The starting design is a nanobody that sits against a helix and a neighboring loop and strand of its target, the Mycobacteriaceae UPF0102 protein MRAB57_5429. All structures and outcomes here are computed, not measured.

Target: MTTLKAMSRIQLGAMGEALAADHLRAMGLRILHRNWRCRHGELDVIACDDARRTVVFVEVKTRTGDAFGGLAYAVTERKVRRLRRLAGLWLAGQDDGWAAVRLDVIGVRLAQDRVPVITHLQGIG

Starting nanobody: EVQLVESGGGLVQAGGSLRLSCAASGSLSNIFFMGWYRQAPGKQRVVVASITTSGTTFYSNSVKGRFTISRDNAKNTVYLQMNSLKPEDTAVYYCWLKDAGGDEYWGQGTQVTVSS

Structure prediction before any mutation:
């Protein structure tokens, strides 16, 4: 695997999404889709909590710096509105019904020679 | 409670190889990371390699290309294959795991000594 210093933003993003998916699985969620795209945008991770019949749409933000405010910045009104719209489009294509919908953000902080740090904000919308 | 038992350390000449093993037992639900840290004399304990349940691996720069981490989920065991060993790899190597709740667990450590 490439070092953090040599990784592109695309490679860092892919690593962050893989970690987020693993975190969601460790919390007991089942991954339904990763990197779902339509003409209006994309959803990073779609998971479900089978016990609560809840589908969870997850935005993943990967960083290598110490910027604390970056994760809070990911939950702007504009971003939440966009995620809701995309979530609706995905749901419209599904045969299954869920009792609830949830929007989450997962921040992944990568640092050279340190284990990645996961911050999970549940229910942002 | 979770317990970690390391094995496979020892003395080896530069250029040689060693394979470390760590078996985890106890309450093992929700494990997210397993891996290895090392602590050289007078230094901080630092990560060497880690691996998630799905097999995603991470390596420190100093060992990349020389060390390979793997895990056997059925045995709850993580391995570190250490090739092309150098004197600077001399350290106590600690098995480590982290669950989804953020709790960390550590082994007692196994000494690796690489002579020139």
């Amino acid at each position: 695997m490439t070092t953090l210093k040599a990784m592109s933003r695309i490679q860092l993003g892919a690593m962050g999404e893989a970690l987020a998916a693993d975190h969601l699985r460790a919390m007991g969620l089942r991954i339904l889709h990763r990197n779902w795209r339509c003409r209006h945008g994309e959803l990073d991770v779609i998971a479900c909590d089978d016990a609560r019949r809840t589908v969870v749409f997850v935005e993943v933000k990967t960083r290598t710096g110490d910027a604390f405010g970056g994760l809070a910045y990911a939950v702007t009104e504009r971003k939440v509105r966009r995620l809701r719209r995309l979530a609706g489009l995905w749901l419209a294509g599904q045969d299954d019904g869920w009792a609830a919908v949830r929007l989450d953000v997962i921040g992944v902080r990568l640092a050279q020679d340190r284990v990645p740090v996961i911050t999970h904000l549940q229910g942002i919308g | 409670e979770v317990q970690l038992v390391e094995s496979g350390g020892g003395l080896v000449q530069a250029g040689g190889s060693l394979r470390l093993s760590c078996a985890a037992s106890g309450s093992l639900s929700n494990i997210f990371f397993m891996g290895w840290y090392r602590q050289a004399p007078g230094k901080q304990r630092v990560v060497v390699a880690s691996i998630t349940t799905s097999g995603t691996t991470f390596y420190s720069n100093s060992v990349k290309g020389r060390f390979t981490i793997s895990r056997d989920n059925a045995k709850n065991t993580v391995y570190l294959q250490m090739n092309s060993l150098k004197p600077e790899d001399t350290a106590v190597y600690y098995c480590w795991l982290k669950d989804a709740g953020g709790d960390e667990y550590w082994g007692q450590g196994t000494q690796v000594t690489v002579s020139s």

Numbering is sequential along each chain, not an antibody scheme. The binder's Phe32 and Ala100 rest on the helix, where its Thr52 and Ser54 hydrogen-bond to target Asp22. Binder Phe33 and Phe58 bridge helix and loop, while its Val47, Asn61 and Trp96 meet the loop.

## Mutant 1

Q: Which way does phenylalanine 58 to alanine push predicted binding?

A: Sharply downward. The ring lies against target Met15 and Pro116, and without it no reliable pose emerges. A methyl group probably cannot cover that nonpolar patch.

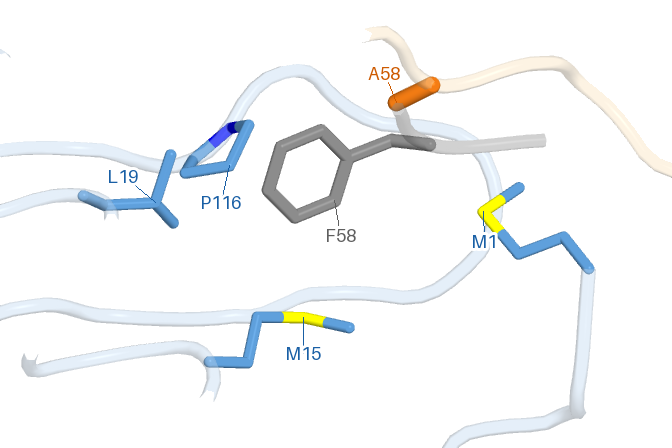
Phenylalanine 58 to alanine, old side chain gray and new orange, with target Met15, Leu19 and Pro116 in blue. The close-ups each come from a single predicted structure, whose polar contacts are dashed; the text follows the consensus of the predictions, so the two can differ.

## Mutant 2

Q: How does phenylalanine 58 to tyrosine compare with the running best?

A: It probably underperforms badly. One added hydroxyl leaves the pose uncertain, perhaps because a polar group is costly to bury near target Met15 and Pro116.

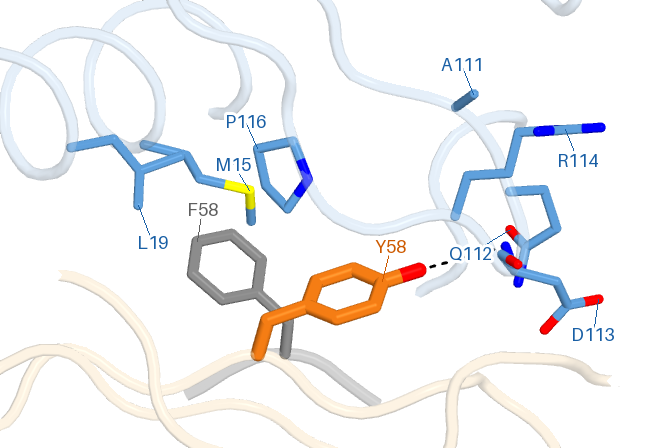
Phenylalanine 58 to tyrosine, with target Met15, Leu19 and Pro116.

## Mutant 3

Q: Does tyrosine 59 to glutamate cost affinity?

A: No, predicted affinity stays about the same. The side chain trades a graze of target Gln112 for contact with target Met1, both apparently peripheral. The starting design stays.

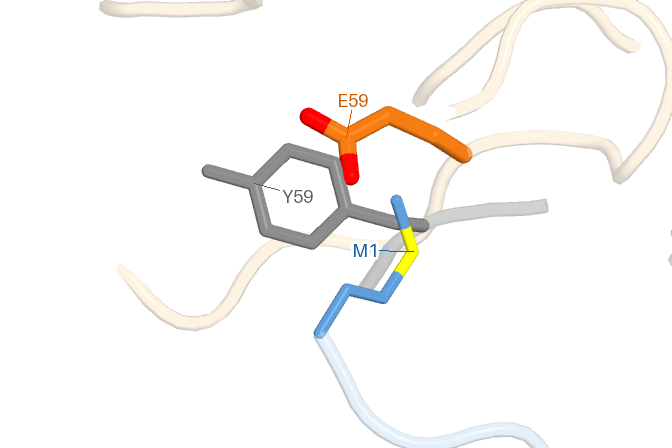
Tyrosine 59 to glutamate, with target Met1.

## Mutant 4

Q: Where do threonine 52 to lysine and alanine 100 to phenylalanine take predicted binding?

A: Far down. The small originals fit against target Asp22 and Ala26, and the mutant has no dependable pose. Either larger replacement could crowd the helix.

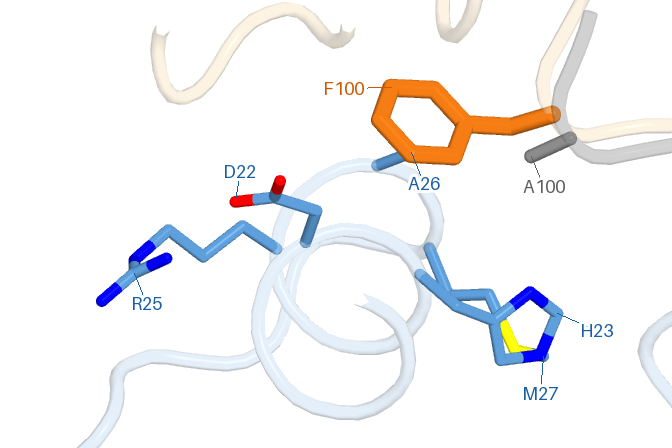
Alanine 100 to phenylalanine, overlaid on the earlier pose, with target Ala26 and Met27.

## Mutant 5

Q: How do phenylalanine 32 to tryptophan, threonine 52 to serine and serine 54 to glycine fare?

A: They probably match the running best, and are not kept. Tryptophan preserves the old ring's contacts and hydrogen-bonds to target Leu19's backbone. Serine and the glycine backbone still bond to target Asp22, which may explain the tolerance.

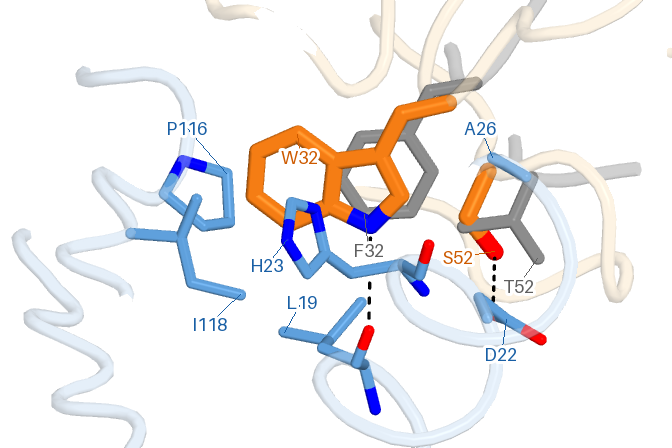
Phenylalanine 32 to tryptophan and threonine 52 to serine, with target Leu19, Asp22 and His23.

## Mutant 6

Q: Do threonine 52 to glycine and serine 54 to threonine leave less affinity?

A: Yes, far less is predicted. Both original hydroxyls bond to target Asp22. Removing one and adding bulk beside the other may explain why the pose becomes uncertain.

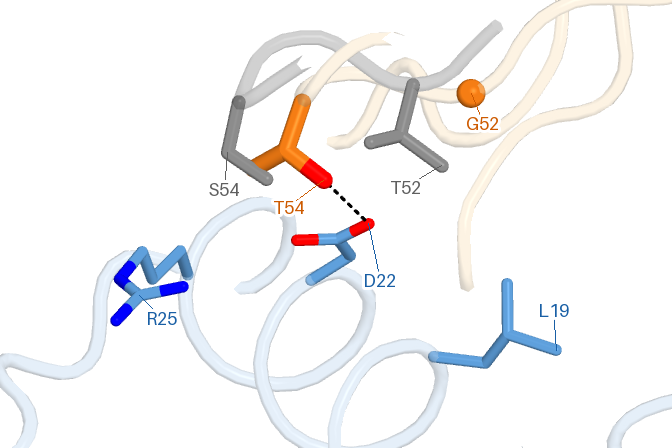
Threonine 52 to glycine and serine 54 to threonine, with target Asp22.

## Mutant 7

Q: Which way do phenylalanine 33 to tryptophan, threonine 56 to histidine and tryptophan 96 to methionine move predicted binding?

A: Steeply downward. Binder Phe33 and Trp96 both press on target Val115, while binder Thr56 skims the helix. Reshaping that aromatic pair may spoil the fit, but the mutant cannot be placed reliably and no substitution is isolated.

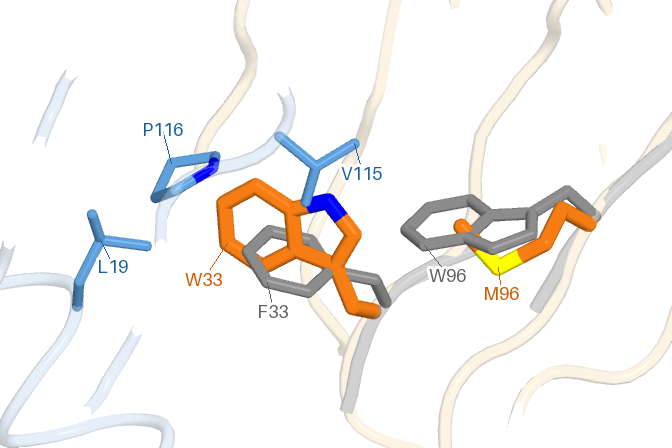
Phenylalanine 33 to tryptophan and tryptophan 96 to methionine, overlaid on the earlier pose, with target Leu19, Val115 and Pro116.

## Mutant 8

Q: How does threonine 56 to tyrosine measure up?

A: It probably outperforms the start, and becomes the running best. Threonine only brushes target Ala18 and Asp22, whereas tyrosine settles onto that alanine. Its ring plausibly covers helix surface that the small methyl leaves exposed.

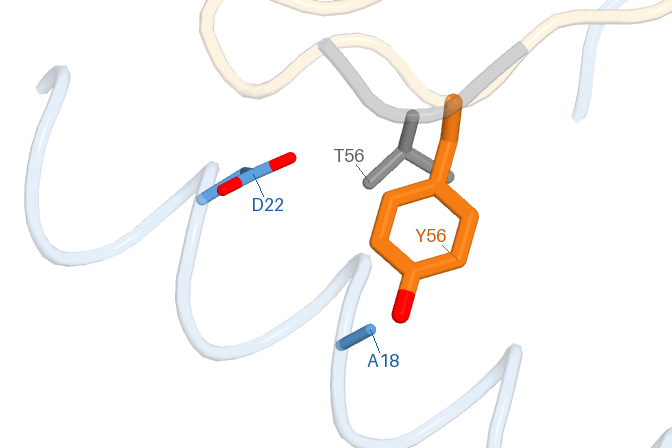
Threonine 56 to tyrosine, with target Ala18 and Asp22.

## Mutant 9

Q: Do lysine 98 to arginine, glycine 101 to tyrosine and glycine 102 to asparagine cost affinity?

A: No, predicted affinity rises, and all three carry forward. None of the originals makes lasting contact. Now arginine and asparagine hydrogen-bond to the backbones of target Pro116 and Ile118, respectively, and tyrosine covers the nonpolar target Met27. Binder Asn30 also bonds to target Ala26's backbone. The broader footprint probably helps, though credit belongs to the set.

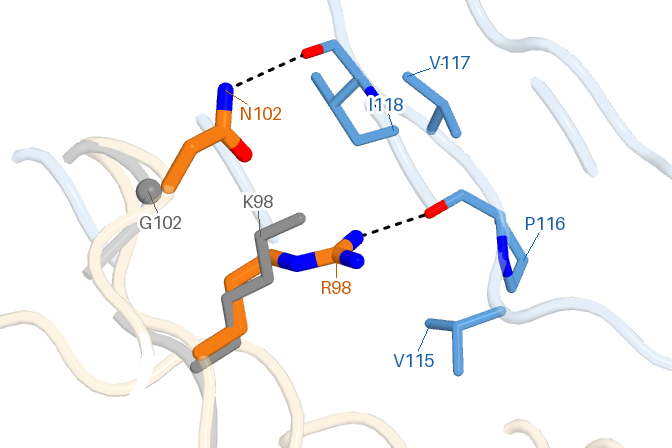
Lysine 98 to arginine and glycine 102 to asparagine, with target Pro116 and Ile118.

## Mutant 10

Q: Where do phenylalanine 58 to valine and arginine 98 to alanine push predicted binding?

A: Far downward. Valine leaves target Met15 and Leu19 for the loop, and alanine forfeits the bond to target Pro116. Binder Tyr37 and Val47 also lose target Val115, suggesting that the interface shifts.

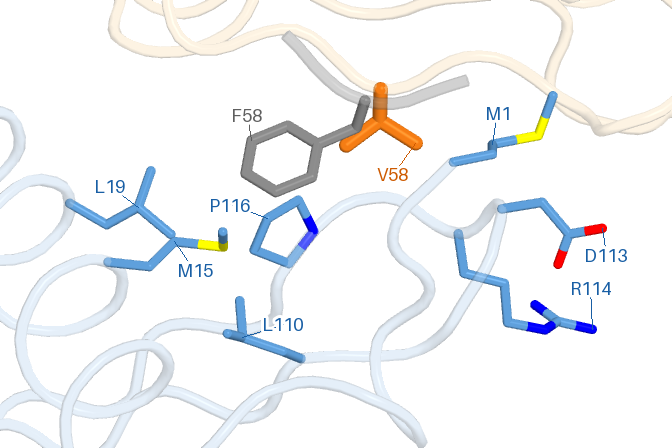
Phenylalanine 58 to valine, with target Met15, Leu19, Asp113, Arg114 and Pro116.

## Mutant 11

Q: How do threonine 57 to proline, phenylalanine 58 to tyrosine and alanine 100 to asparagine compare with the running best?

A: They probably fall far short. Two nonpolar contacts turn more polar, proline constrains the backbone, and no convincing pose results. Judging from mutant 2, the tyrosine could be enough.

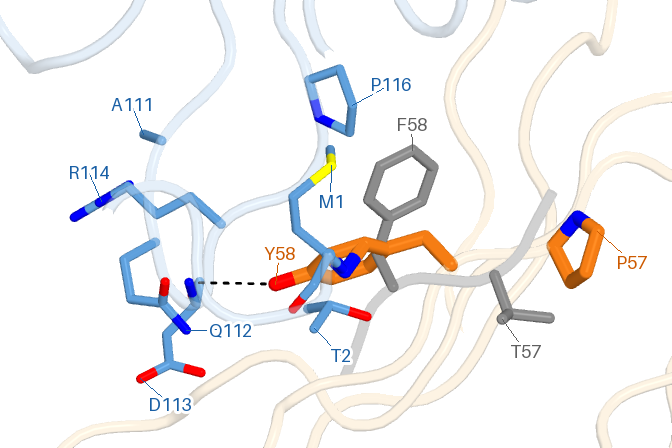
Threonine 57 to proline and phenylalanine 58 to tyrosine, with target Asp113, Arg114 and Pro116.

## Mutant 12

Q: Do serine 50 to glutamate, tyrosine 56 to phenylalanine and threonine 57 to tyrosine leave less affinity?

A: Yes, much less is predicted. Glutamate gains a salt bridge to target Arg114 and both rings find contacts, but binder Tyr37 and Val47 lose target Val115, and binder Asn30 loses its hydrogen bond. A charge beside that nonpolar patch may cost more than it earns.

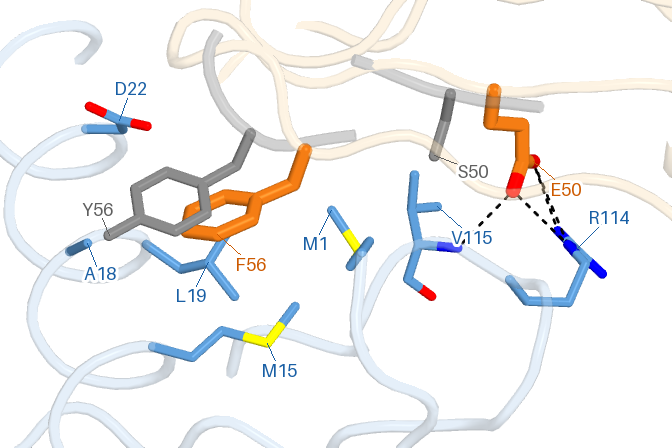
Serine 50 to glutamate and tyrosine 56 to phenylalanine, with target Ala18, Arg114 and Val115.

## Mutant 13

Q: Which way does serine 54 to glycine push predicted binding?

A: Hardly anywhere, so the running best stands. Serine's hydrogen bond to target Asp22 seems dispensable, perhaps because binder Thr52 supplies another.

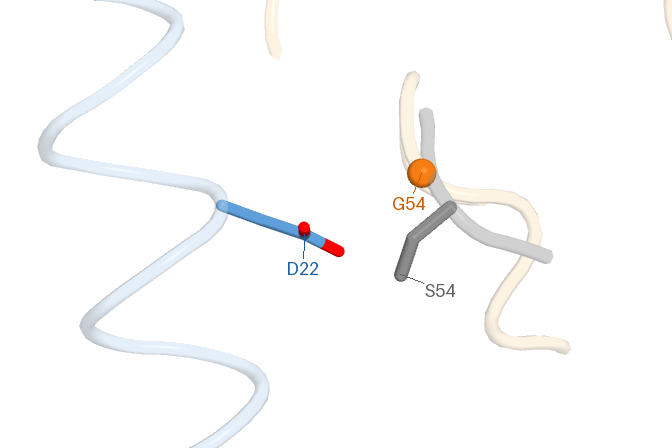
Serine 54 to glycine, with target Asp22.

## Mutant 14

Q: How does phenylalanine 32 to leucine fare?

A: It probably outperforms the running best, and is kept. Leucine stays against target Asp22 and His23, while target Ile118 now meets binder Phe33 and loses its bond to binder Asn102. The smaller side chain may let its neighbor settle closer.

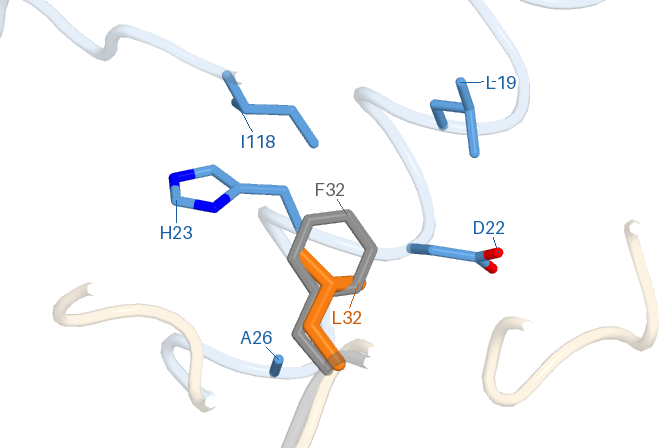
Phenylalanine 32 to leucine, with target Asp22, His23 and Ile118.

## Mutant 15

Q: Does phenylalanine 33 to lysine cost affinity?

A: Yes, the predicted loss is large. The ring covers target Val115, Pro116 and Ile118, while lysine yields no trustworthy pose. This greasy surface probably offers nothing to offset a buried charge.

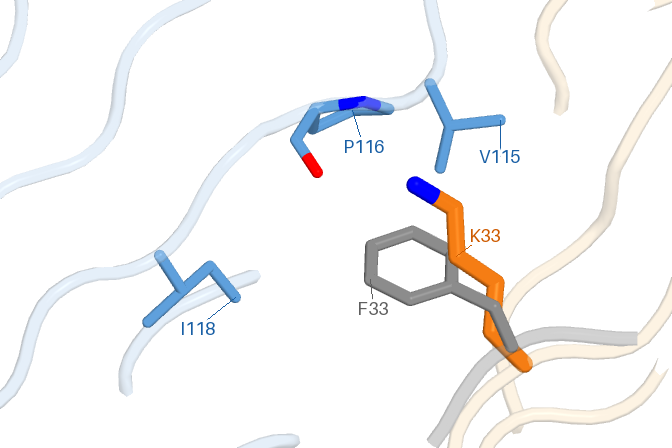
Phenylalanine 33 to lysine, overlaid on the earlier pose, with target Val115, Pro116 and Ile118.

## Mutant 16

Q: Where do serine 54 to glycine and aspartate 99 to asparagine take predicted binding?

A: Upward, and both carry forward. The contacts do not explain it: glycine gives up a bond to target Asp22, binder Tyr56 and Phe58 lose target Met15, and neither residue at binder position 99 makes lasting contact. Glycine alone is neutral in an earlier design, so removing the negative charge may matter.

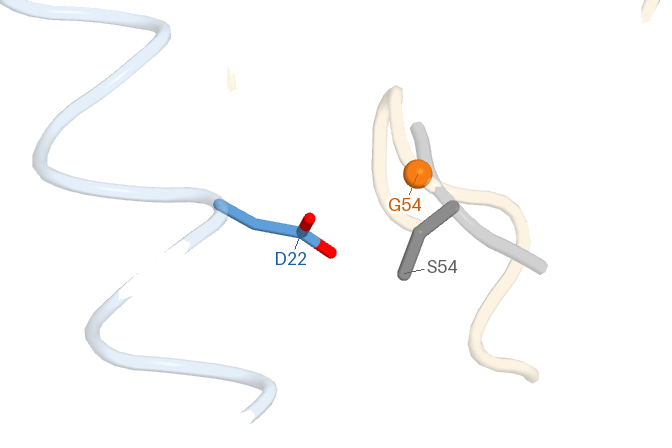
Serine 54 to glycine, with target Asp22.

## Mutant 17

Q: How do arginine 98 to alanine and tyrosine 101 to arginine compare with the running best?

A: They probably underperform it, and are dropped. Hydrogen bonds to the backbones of target Pro116 and Ala26 disappear, and the new arginine only grazes target Met27. Any of these losses could contribute.

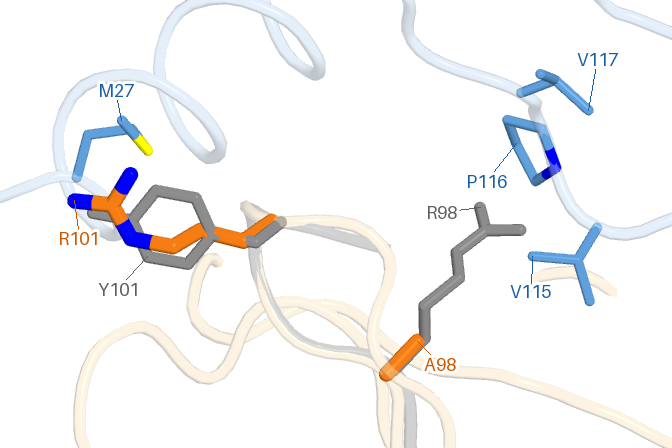
Arginine 98 to alanine and tyrosine 101 to arginine, with target Met27 and Pro116.

## What the predictions favor

The overall best is mutant 16: EVQLVESGGGLVQAGGSLRLSCAASGSLSNILFMGWYRQAPGKQRVVVASITTGGYTFYSNSVKGRFTISRDNAKNTVYLQMNSLKPEDTAVYYCWLRNAYNDEYWGQGTQVTVSS

It combines the substitutions from mutants 8, 9, 14 and 16, and is predicted to bind far better than the start, with a confidently modelled interface.

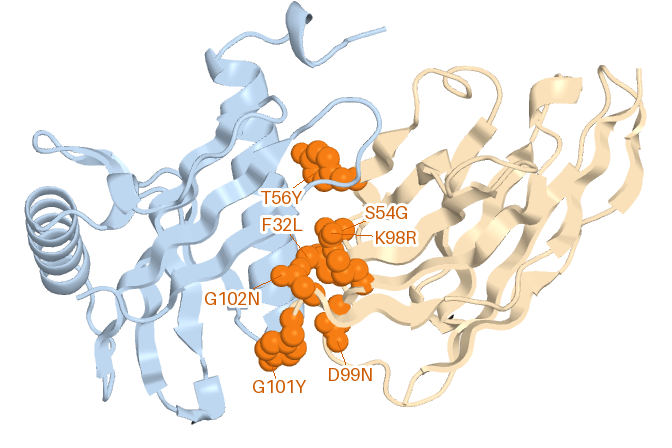
The final complex, target pale blue and binder pale orange, with side chains that differ from the start as orange spheres.

The predictions favor a nonpolar core, with binder Phe33 and Phe58 over target Leu19, Val115, Pro116 and Ile118, supported by binder Tyr37, Val47 and Trp96. Along the helix, they favor a binder with leucine at 32, a small hydroxyl-bearing residue at 52 for target Asp22, and tyrosine at 56 over target Ala18. Binder Arg98 and Tyr101, favored as part of a group, extend the interface to the target's backbone and Met27.

Binder positions 54 and 59 allow some freedom. The predictions argue against shrinking binder Phe58 or giving it a hydroxyl, and against a charge at 33. More tentatively, since the evidence comes from combined substitutions, they disfavor glutamate at 50 and larger side chains at 52 or 100.